The target is a DUF3553 domain-containing protein from Pseudomonadota.

Target sequence: MFTDFVPGVFVRHPGQPDWGIGQVQSAVGSRVTVNFENAGKRTINTIVVDLEQVTEDDTTLPHH

Starting antibody Fv, with VH and VL each numbered sequentially: VH: EVQLVESGGGLVQPGGSLRLSCAASGFTISDHEMHWVRQAPGKGLEWVAYIFAKFGTSSYADSVKGRFTISADTSKNTAYLQMNSLRAEDTAVYYCARDINGVNAGDGNNYWGQGTLVTVSS VL: DIQMTQSPSSLSASVGDRVTITCRASQSIYIMLAWYQQKPGKAPKLLIYSASTLQSGVPSRFSGSGSGTDFTLTISSLQPEDFATYYCQQDYEAPETFGQGTKVEIK

A model of the two together, with the target as the first chain:
Amino acid sequence: MFTDFVPGVFVRHPGQPDWGIGQVQSAVGSRVTVNFENAGKRTINTIVVDLEQVTEDDTTLPHH
Amino acid sequence: EVQLVESGGGLVQPGGSLRLSCAASGFTISDHEMHWVRQAPGKGLEWVAYIFAKFGTSSYADSVKGRFTISADTSKNTAYLQMNSLRAEDTAVYYCARDINGVNAGDGNNYWGQGTLVTVSS
Amino acid sequence: DIQMTQSPSSLSASVGDRVTITCRASQSIYIMLAWYQQKPGKAPKLLIYSASTLQSGVPSRFSGSGSGTDFTLTISSLQPEDFATYYCQQDYEAPETFGQGTKVEIK
């Protein structure tokens, strides 16, 4: 199974709300690497975690 | 076109400090990871640190933790490496690099500067 | 921390030879591995990322393979301009460690 995430999209980790908003840096197979506001760089297995894509309108984007 | 230009290297005594600069052009540094990698004379590459400037998040190699600080000024599109408590083993060419990943990766999605030499010697 | 071990440390080969360099990670990094070429006095140049994806502008004689812990860079027909040192780097987690390098000398 392959992910539809591409570099530049914004996501949330539904199991880690304290991580804040993340921006996808890469996607390779089921693994998505994300820089999160409050958790730094994380590689997420999208087989296990259903990352939620967000839009710019749905968030206070990283720079306020 | 993408360019990275390091500056700030030089000769410093042990225990001294230097600040390296990495001026970026052709892309917005807040959309990418900016890395520092060093190479001691005649030795291999050693990863030093990265920053993701959009969120101000960073990480360091154990050999430099507590002595080096990576930062960025997005208004100047420039990353920095503040190096304190320098030791002889910090002598190296210091490269800044844009990570392969990130927004606007383009045709050449990994870029390196020319390097700046830091010499720590009595 | 993830250690990256390259083999061999150096090799000599003739123009036209097939050259293979290996890189082993101390734990699984999936396919989060890059290969670089560095010539004396120059910055490193990216050849391969994500274990097997050829960087734009890199000659097709370079290829990468592997996943998990064992990775290989192959030069299918060595050219005189391929004299260089080659490094692997994992980008799975910080610190994003390099292998110690493999020096390739042309006979």

All structures and outcomes here are computed predictions, not experimental measurements.

## Trial 1: VH 33, 52 and 55

With VH Glu33→Asp, Phe52→Met and Phe55→Tyr, binding is predicted to be poorer than for the starting design, our first incumbent. VH Glu33 hydrogen-bonds to target Asn35 and forms a salt bridge with target Lys41, while both phenylalanines also rest against Asn35. A shorter acid may fall out of reach, but the variant cannot be placed reliably, and any of the edits could be responsible.

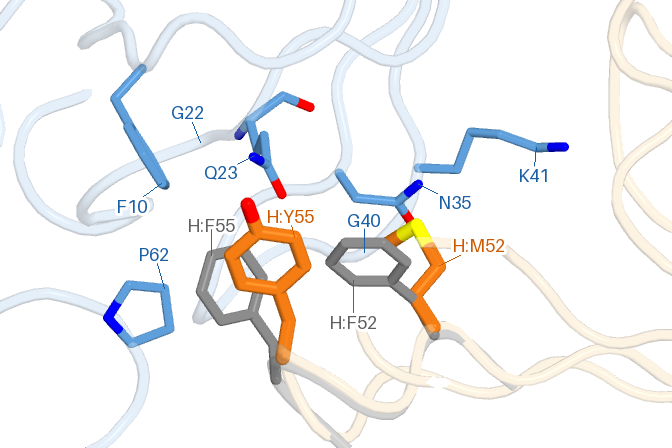
VH Phe55→Tyr and Phe52→Met overlaid on the incumbent's pose near target Gln23 and Asn35, with old side chains gray, new ones orange and target residues blue. These views use one predicted model apiece and draw its polar contacts as dashes; a bond that most other predictions lack is treated as absent in the text.

## Trial 2: VH 54 and 103, VL 92

Next come VH Lys54→Ser, VH Val103→Ala and VL Tyr92→Arg. Predicted verdict: a loss. VH Lys54 hydrogen-bonds to target Gln23, whereas the other two only graze the target. Serine is probably too short to keep that bond, though the new contacts are uncertain.

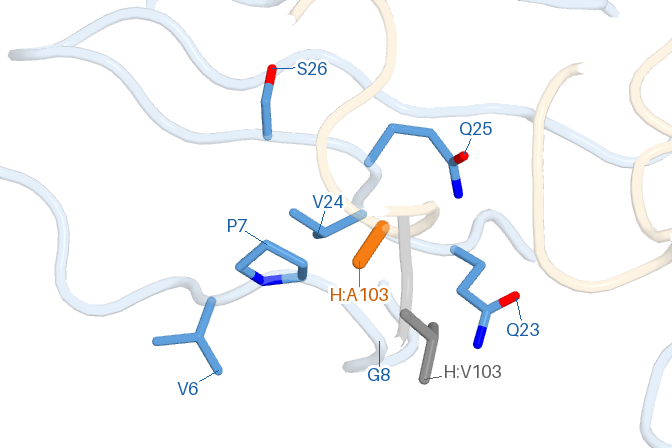
VH Val103→Ala overlaid on the incumbent's pose near target Pro7.

## Trial 3: VH 55 and 101, VL 94

Carrying VH Phe55→Tyr, VH Asn101→Ala and VL Ala94→Glu, the modelled complex appears less stable than the incumbent. VH Phe55 lies against a patch including target Asn35, Phe36 and Glu37, and VH Asn101 against target Gln25 and Ser26. Either contact could suffer, but no dependable structure shows which.

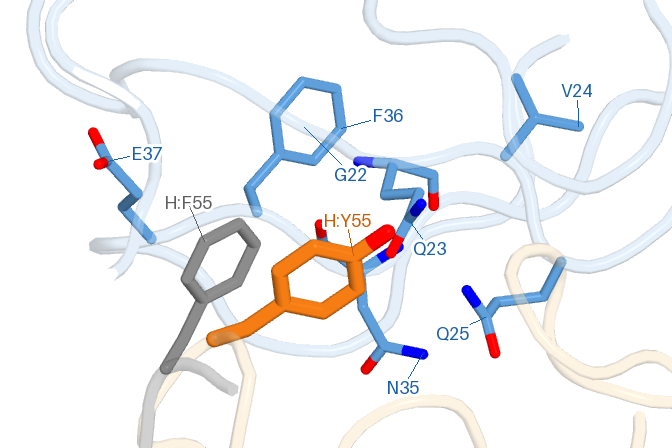
VH Phe55→Tyr overlaid on the incumbent's pose near target Asn35, Phe36 and Glu37.

## Trial 4: VL 94

If VL Ala94→Ile is made, binding is expected to be poorer. The alanine has no consistent target contact and the variant's placement is uncertain, so the contacts do not explain this result.

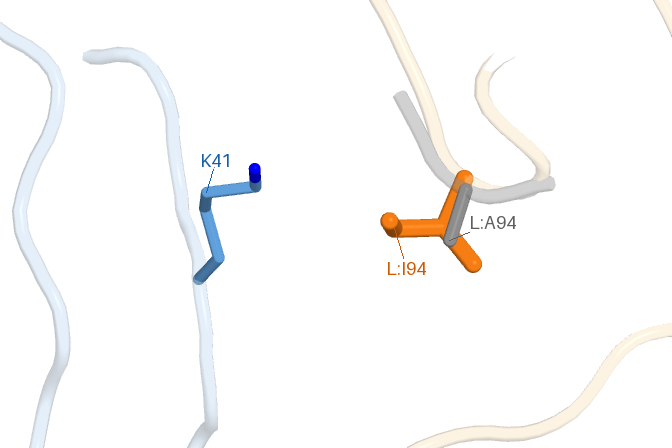
VL Ala94→Ile overlaid on the incumbent's pose near target Lys41.

## Trial 5: VL 30

The edit is VL Tyr30→Phe. Predicted verdict: a loss. The tyrosine leans on target Arg31. Phenylalanine keeps the ring and drops only the hydroxyl, suggesting that this polar group matters, though there is no reliable structure to confirm it.

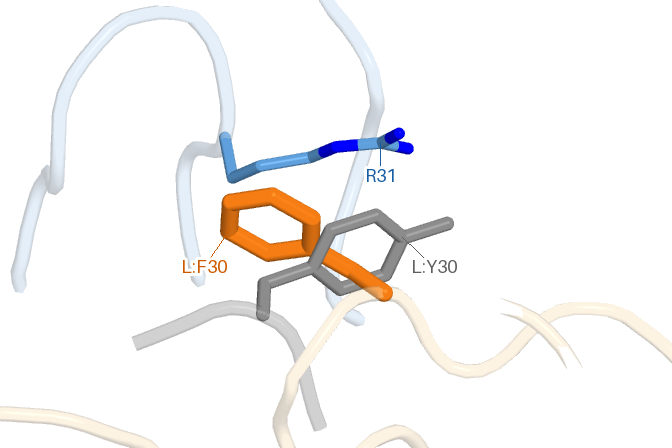
VL Tyr30→Phe beside target Arg31.

## Trial 6: VH 102, VL 30 and 50

With VH Gly102→Ser, VL Tyr30→Ser and VL Ser50→Arg, the complex is predicted to be less stable. The ring against target Arg31 disappears, and a long cation replaces a serine that brushes target Val28. Either might hurt, but the new arrangement is unresolved.

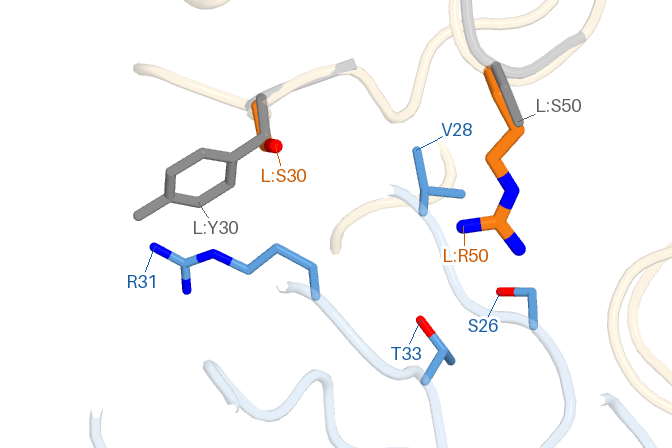
VL Ser50→Arg and Tyr30→Ser overlaid on the incumbent's pose near target Val28 and Arg31.

## Trial 7: VH 32

Making VH His32→Tyr is predicted to weaken binding. The histidine makes no lasting contact with the target and the variant has no clear pose, leaving the cause unexplained.

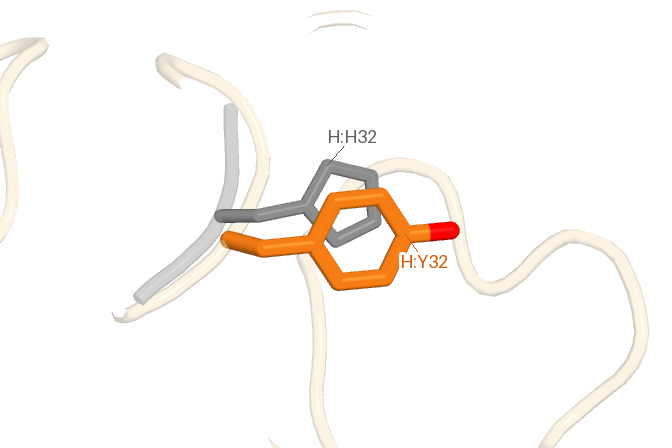
VH His32→Tyr, with no target residue close enough to draw.

## Trial 8: VL 32

This trial makes VL Met32→Lys. Computed verdict: a loss. The methionine lightly touches target Val28, Arg31, Thr33 and Thr43. The lysine's position is uncertain, but a positive charge near that arginine could be repelled.

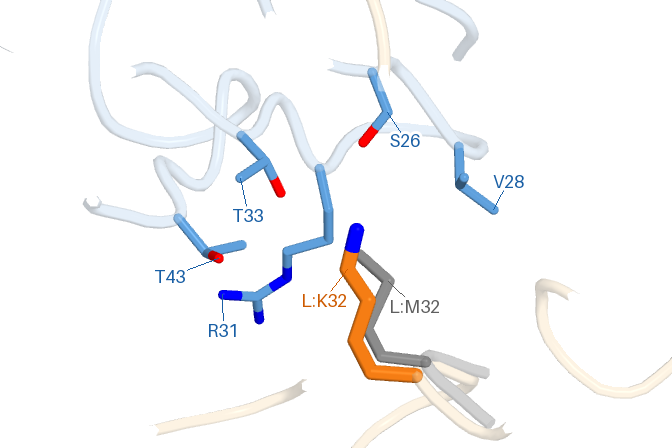
VL Met32→Lys overlaid on the incumbent's pose near target Val28, Arg31, Thr33 and Thr43.

## Trial 9: VH 50

Carrying VH Tyr50→Glu, the modelled complex looks less stable than the incumbent. The tyrosine hydrogen-bonds to the backbone of target Lys41. An acid near lysine sounds attractive, but glutamate probably cannot reproduce that bond's geometry. No trustworthy pose emerges.

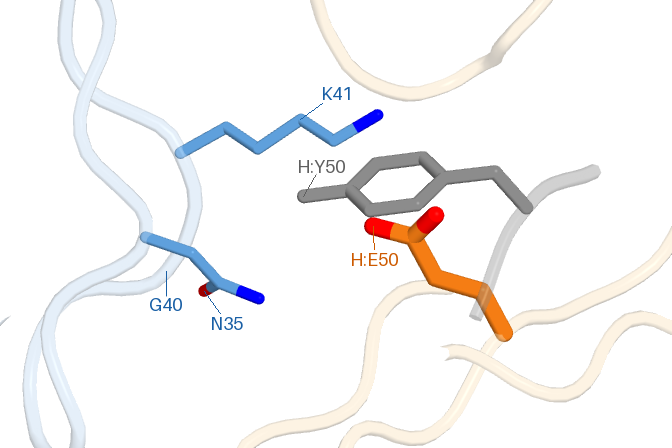
VH Tyr50→Glu near target Asn35, Gly40 and Lys41.

## Trial 10: VH 102 and 110, VL 94

If VH Gly102→Ser, VH Asn110→Ser and VL Ala94→Asp are made, binding is expected to be poorer. Only the glycine touches the target, faintly, at Pro7 and Gln25. With the variant's pose unsettled, the contacts offer no explanation.

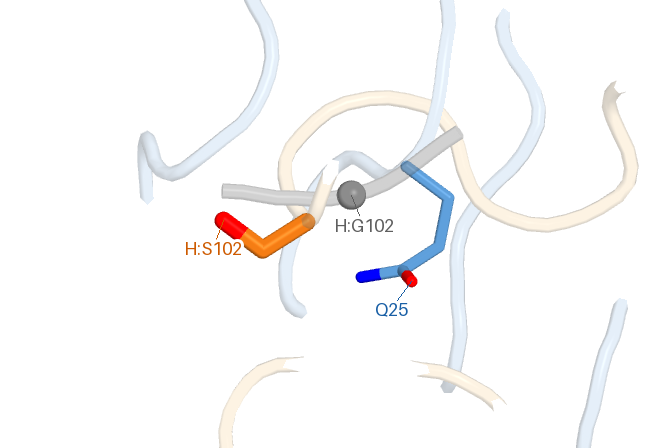
VH Gly102→Ser overlaid on the incumbent's pose near target Gln25.

## Trial 11: VH 55

The edit is VH Phe55→Val. Predicted verdict: a loss. The ring spans target Gly22, Asn35, Phe36, Glu37 and Pro62. Valine is also hydrophobic but presumably too small to cover this patch, although its contacts cannot be assigned.

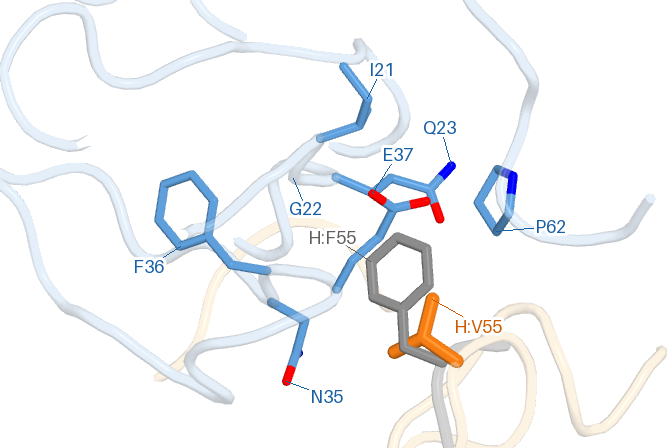
VH Phe55→Val overlaid on the incumbent's pose near target Gly22, Phe36 and Glu37.

## Trial 12: VH 32, 33 and 102

Carrying VH His32→Tyr, Glu33→Asn and Gly102→Ser, the modelled complex appears far more stable than the incumbent. All three edits go forward.

VH Asn33 keeps the hydrogen bond to target Asn35 but gives up the packing and salt bridge with target Lys41, against which VH Tyr50 now settles. VH Tyr32 still makes no stable contact, and VH Ser102 only skims target Pro7 and Gln25, as glycine did.

A compact neutral amide may suit this spot because the lysine already has an acidic partner in VL Glu96. Still, no variant isolates that edit, so the credit belongs to the combination, even though VH His32→Tyr loses on its own.

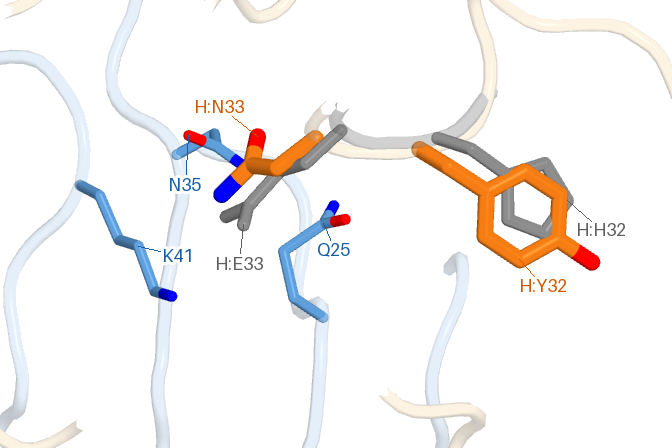
VH Glu33→Asn and His32→Tyr, with target Gln25, Asn35 and Lys41.

## Trial 13: VH 52, 55 and 57

With VH Phe52→Met, Phe55→Tyr and Thr57→Asp, binding is predicted to be far poorer than for the new incumbent. Both rings against target Asn35 change, and a charge replaces the threonine resting on target Gly40. This may disrupt the loop's packing, but the variant cannot be positioned with confidence.

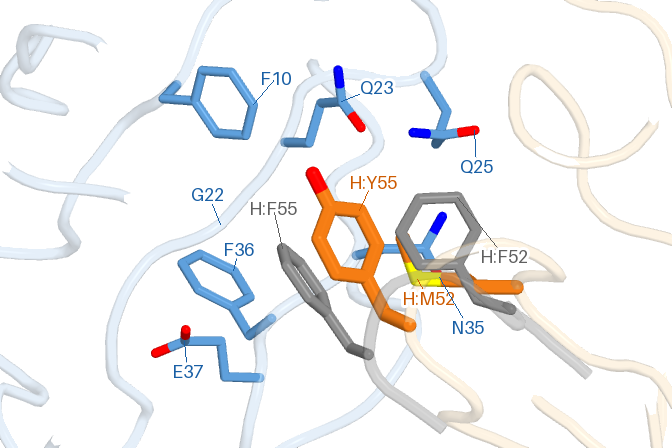
VH Phe55→Tyr and Phe52→Met overlaid on the incumbent's pose near target Gln25, Asn35 and Phe36.

## Trial 14: VH 52

Now VH Phe52→Met is tried alone. Predicted verdict: a large loss. Phenylalanine lies against target Gln25 and Asn35, while methionine keeps Asn35 and trades Gln25 for Gly40.

The neighbors rearrange too. VH Lys54 loses its hydrogen bond to target Gln23, and VH Phe55 and Thr57 lose their packing on target Gly22 and Gly40, respectively. New contacts with target Phe10, Gln25 and Glu37 apparently fail to compensate. The rigid ring may hold the loop in a way that flexible methionine cannot.

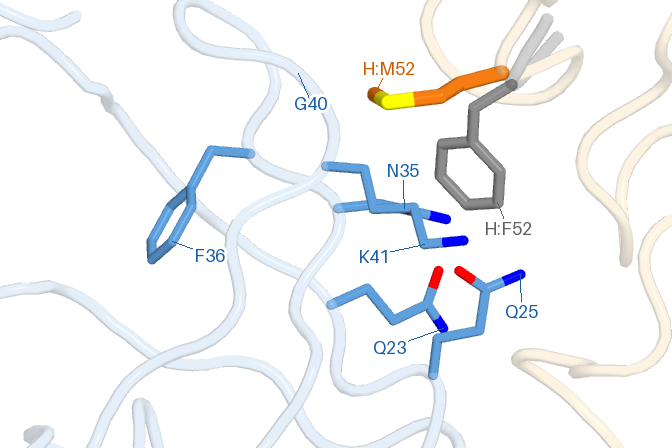
VH Phe52→Met near target Gln25, Asn35 and Gly40.

## Trial 15: VL 94

With VL Ala94→Ile, the complex is predicted to be more stable than the incumbent, and the edit is kept. Isoleucine reaches target Lys41, plausibly along the lysine's hydrocarbon stem, where alanine had no regular contact.

Elsewhere, VL Tyr30 gains contact with target Gly29 and a hydrogen bond to the backbone of target Ser30. VL Tyr92 meets target Arg31, while VH Phe55 leaves target Gly22. The same edit loses in trial 4, so its value depends on the VH edits adopted since, perhaps because they change the lysine's surroundings.

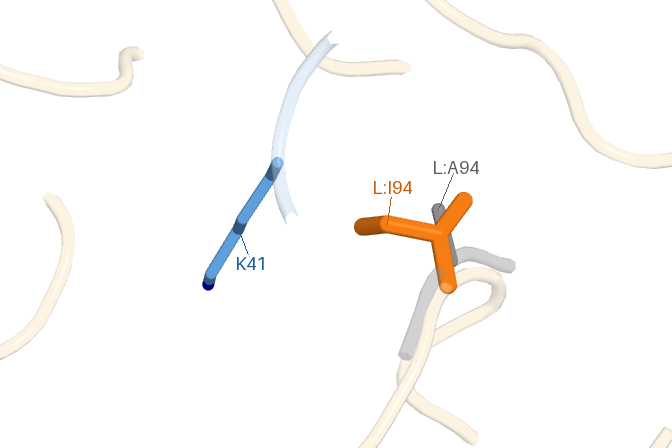
VL Ala94→Ile beside target Lys41.

## Trial 16: VL 96

If VL Glu96→Tyr is made, binding is expected to be far poorer. The salt bridge to target Lys41 gives way to simple packing, and the contacts just gained by VL Tyr30 and Tyr92 vanish. VH gains hydrogen bonds to target Gln25 and Ser26 and recovers target Gly22, but the charge pairing and VL contacts seem to matter more.

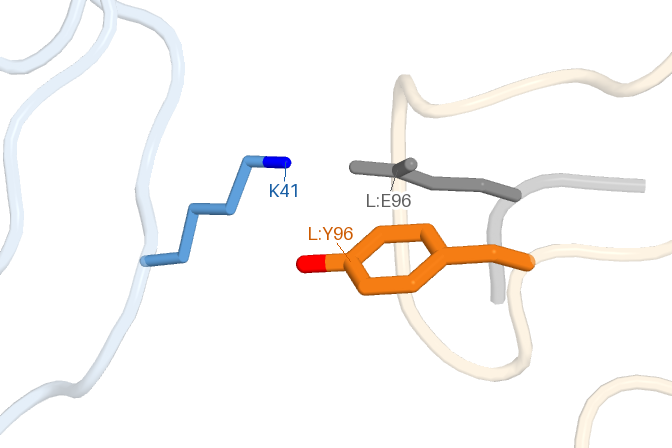
VL Glu96→Tyr beside target Lys41.

## Trial 17: VH 33 and 101, VL 94

The edits are VH Asn33→Glu, VH Asn101→Ser and VL Ile94→Thr. Computed verdict: a large loss. In the incumbent, VH Asn33 bonds to target Asn35, VL Ile94 rests on target Lys41, and VH Asn101 makes only glancing contacts. Restoring the acid and shrinking the isoleucine may spoil the fit around the lysine, but the pose is uncertain and the effects cannot be separated.

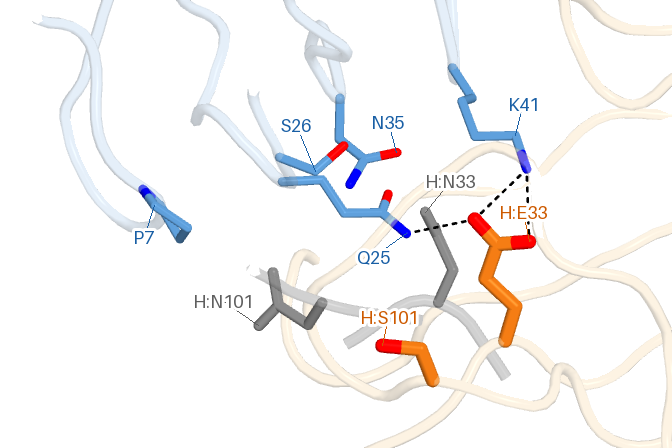
VH Asn33→Glu and Asn101→Ser near target Gln25, Ser26, Asn35 and Lys41.

## What the predictions favor

The overall best is the design from trial 15, carrying VH His32→Tyr, Glu33→Asn and Gly102→Ser plus VL Ala94→Ile. It is predicted to bind far better than the start, with moderate confidence in the modelled interface.

Final sequence: VH: EVQLVESGGGLVQPGGSLRLSCAASGFTISDYNMHWVRQAPGKGLEWVAYIFAKFGTSSYADSVKGRFTISADTSKNTAYLQMNSLRAEDTAVYYCARDINSVNAGDGNNYWGQGTLVTVSS VL: DIQMTQSPSSLSASVGDRVTITCRASQSIYIMLAWYQQKPGKAPKLLIYSASTLQSGVPSRFSGSGSGTDFTLTISSLQPEDFATYYCQQDYEIPETFGQGTKVEIK

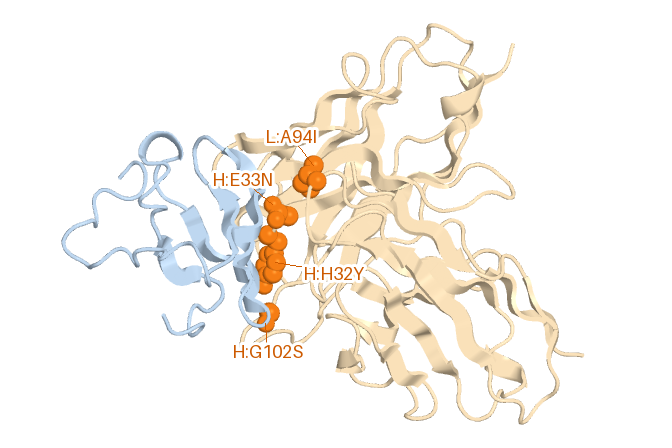
The final complex, with the target pale blue, the binder pale orange and side chains that differ from the start as orange spheres.

The predictions favor surrounding target Lys41 with both charge and packing. VL Glu96 and VH Asp99 supply salt bridges, VL Ile94 adds a hydrophobic side chain, and VH Tyr50 lies against the lysine while bonding to its backbone.

Around target Asn35, they favor phenylalanines at VH 52 and 55 and a neutral hydrogen-bonding amide at VH 33, the last tested only alongside VH Tyr32 and Ser102. Nearby, the long VH Lys54 reaches target Gln23. On the VL side, Tyr30 with its hydroxyl, the nonpolar Ile31 and Met32, and the aromatic Tyr92 together cover target Val28, Arg31 and Thr43.

The single edits argue against methionine at VH 52, valine at VH 55, glutamate at VH 50, phenylalanine at VL 30, lysine at VL 32 and tyrosine at VL 96. Tyrosine at VH 55 and acids at VL 94 appear only in losing combinations, so the case against them is weaker.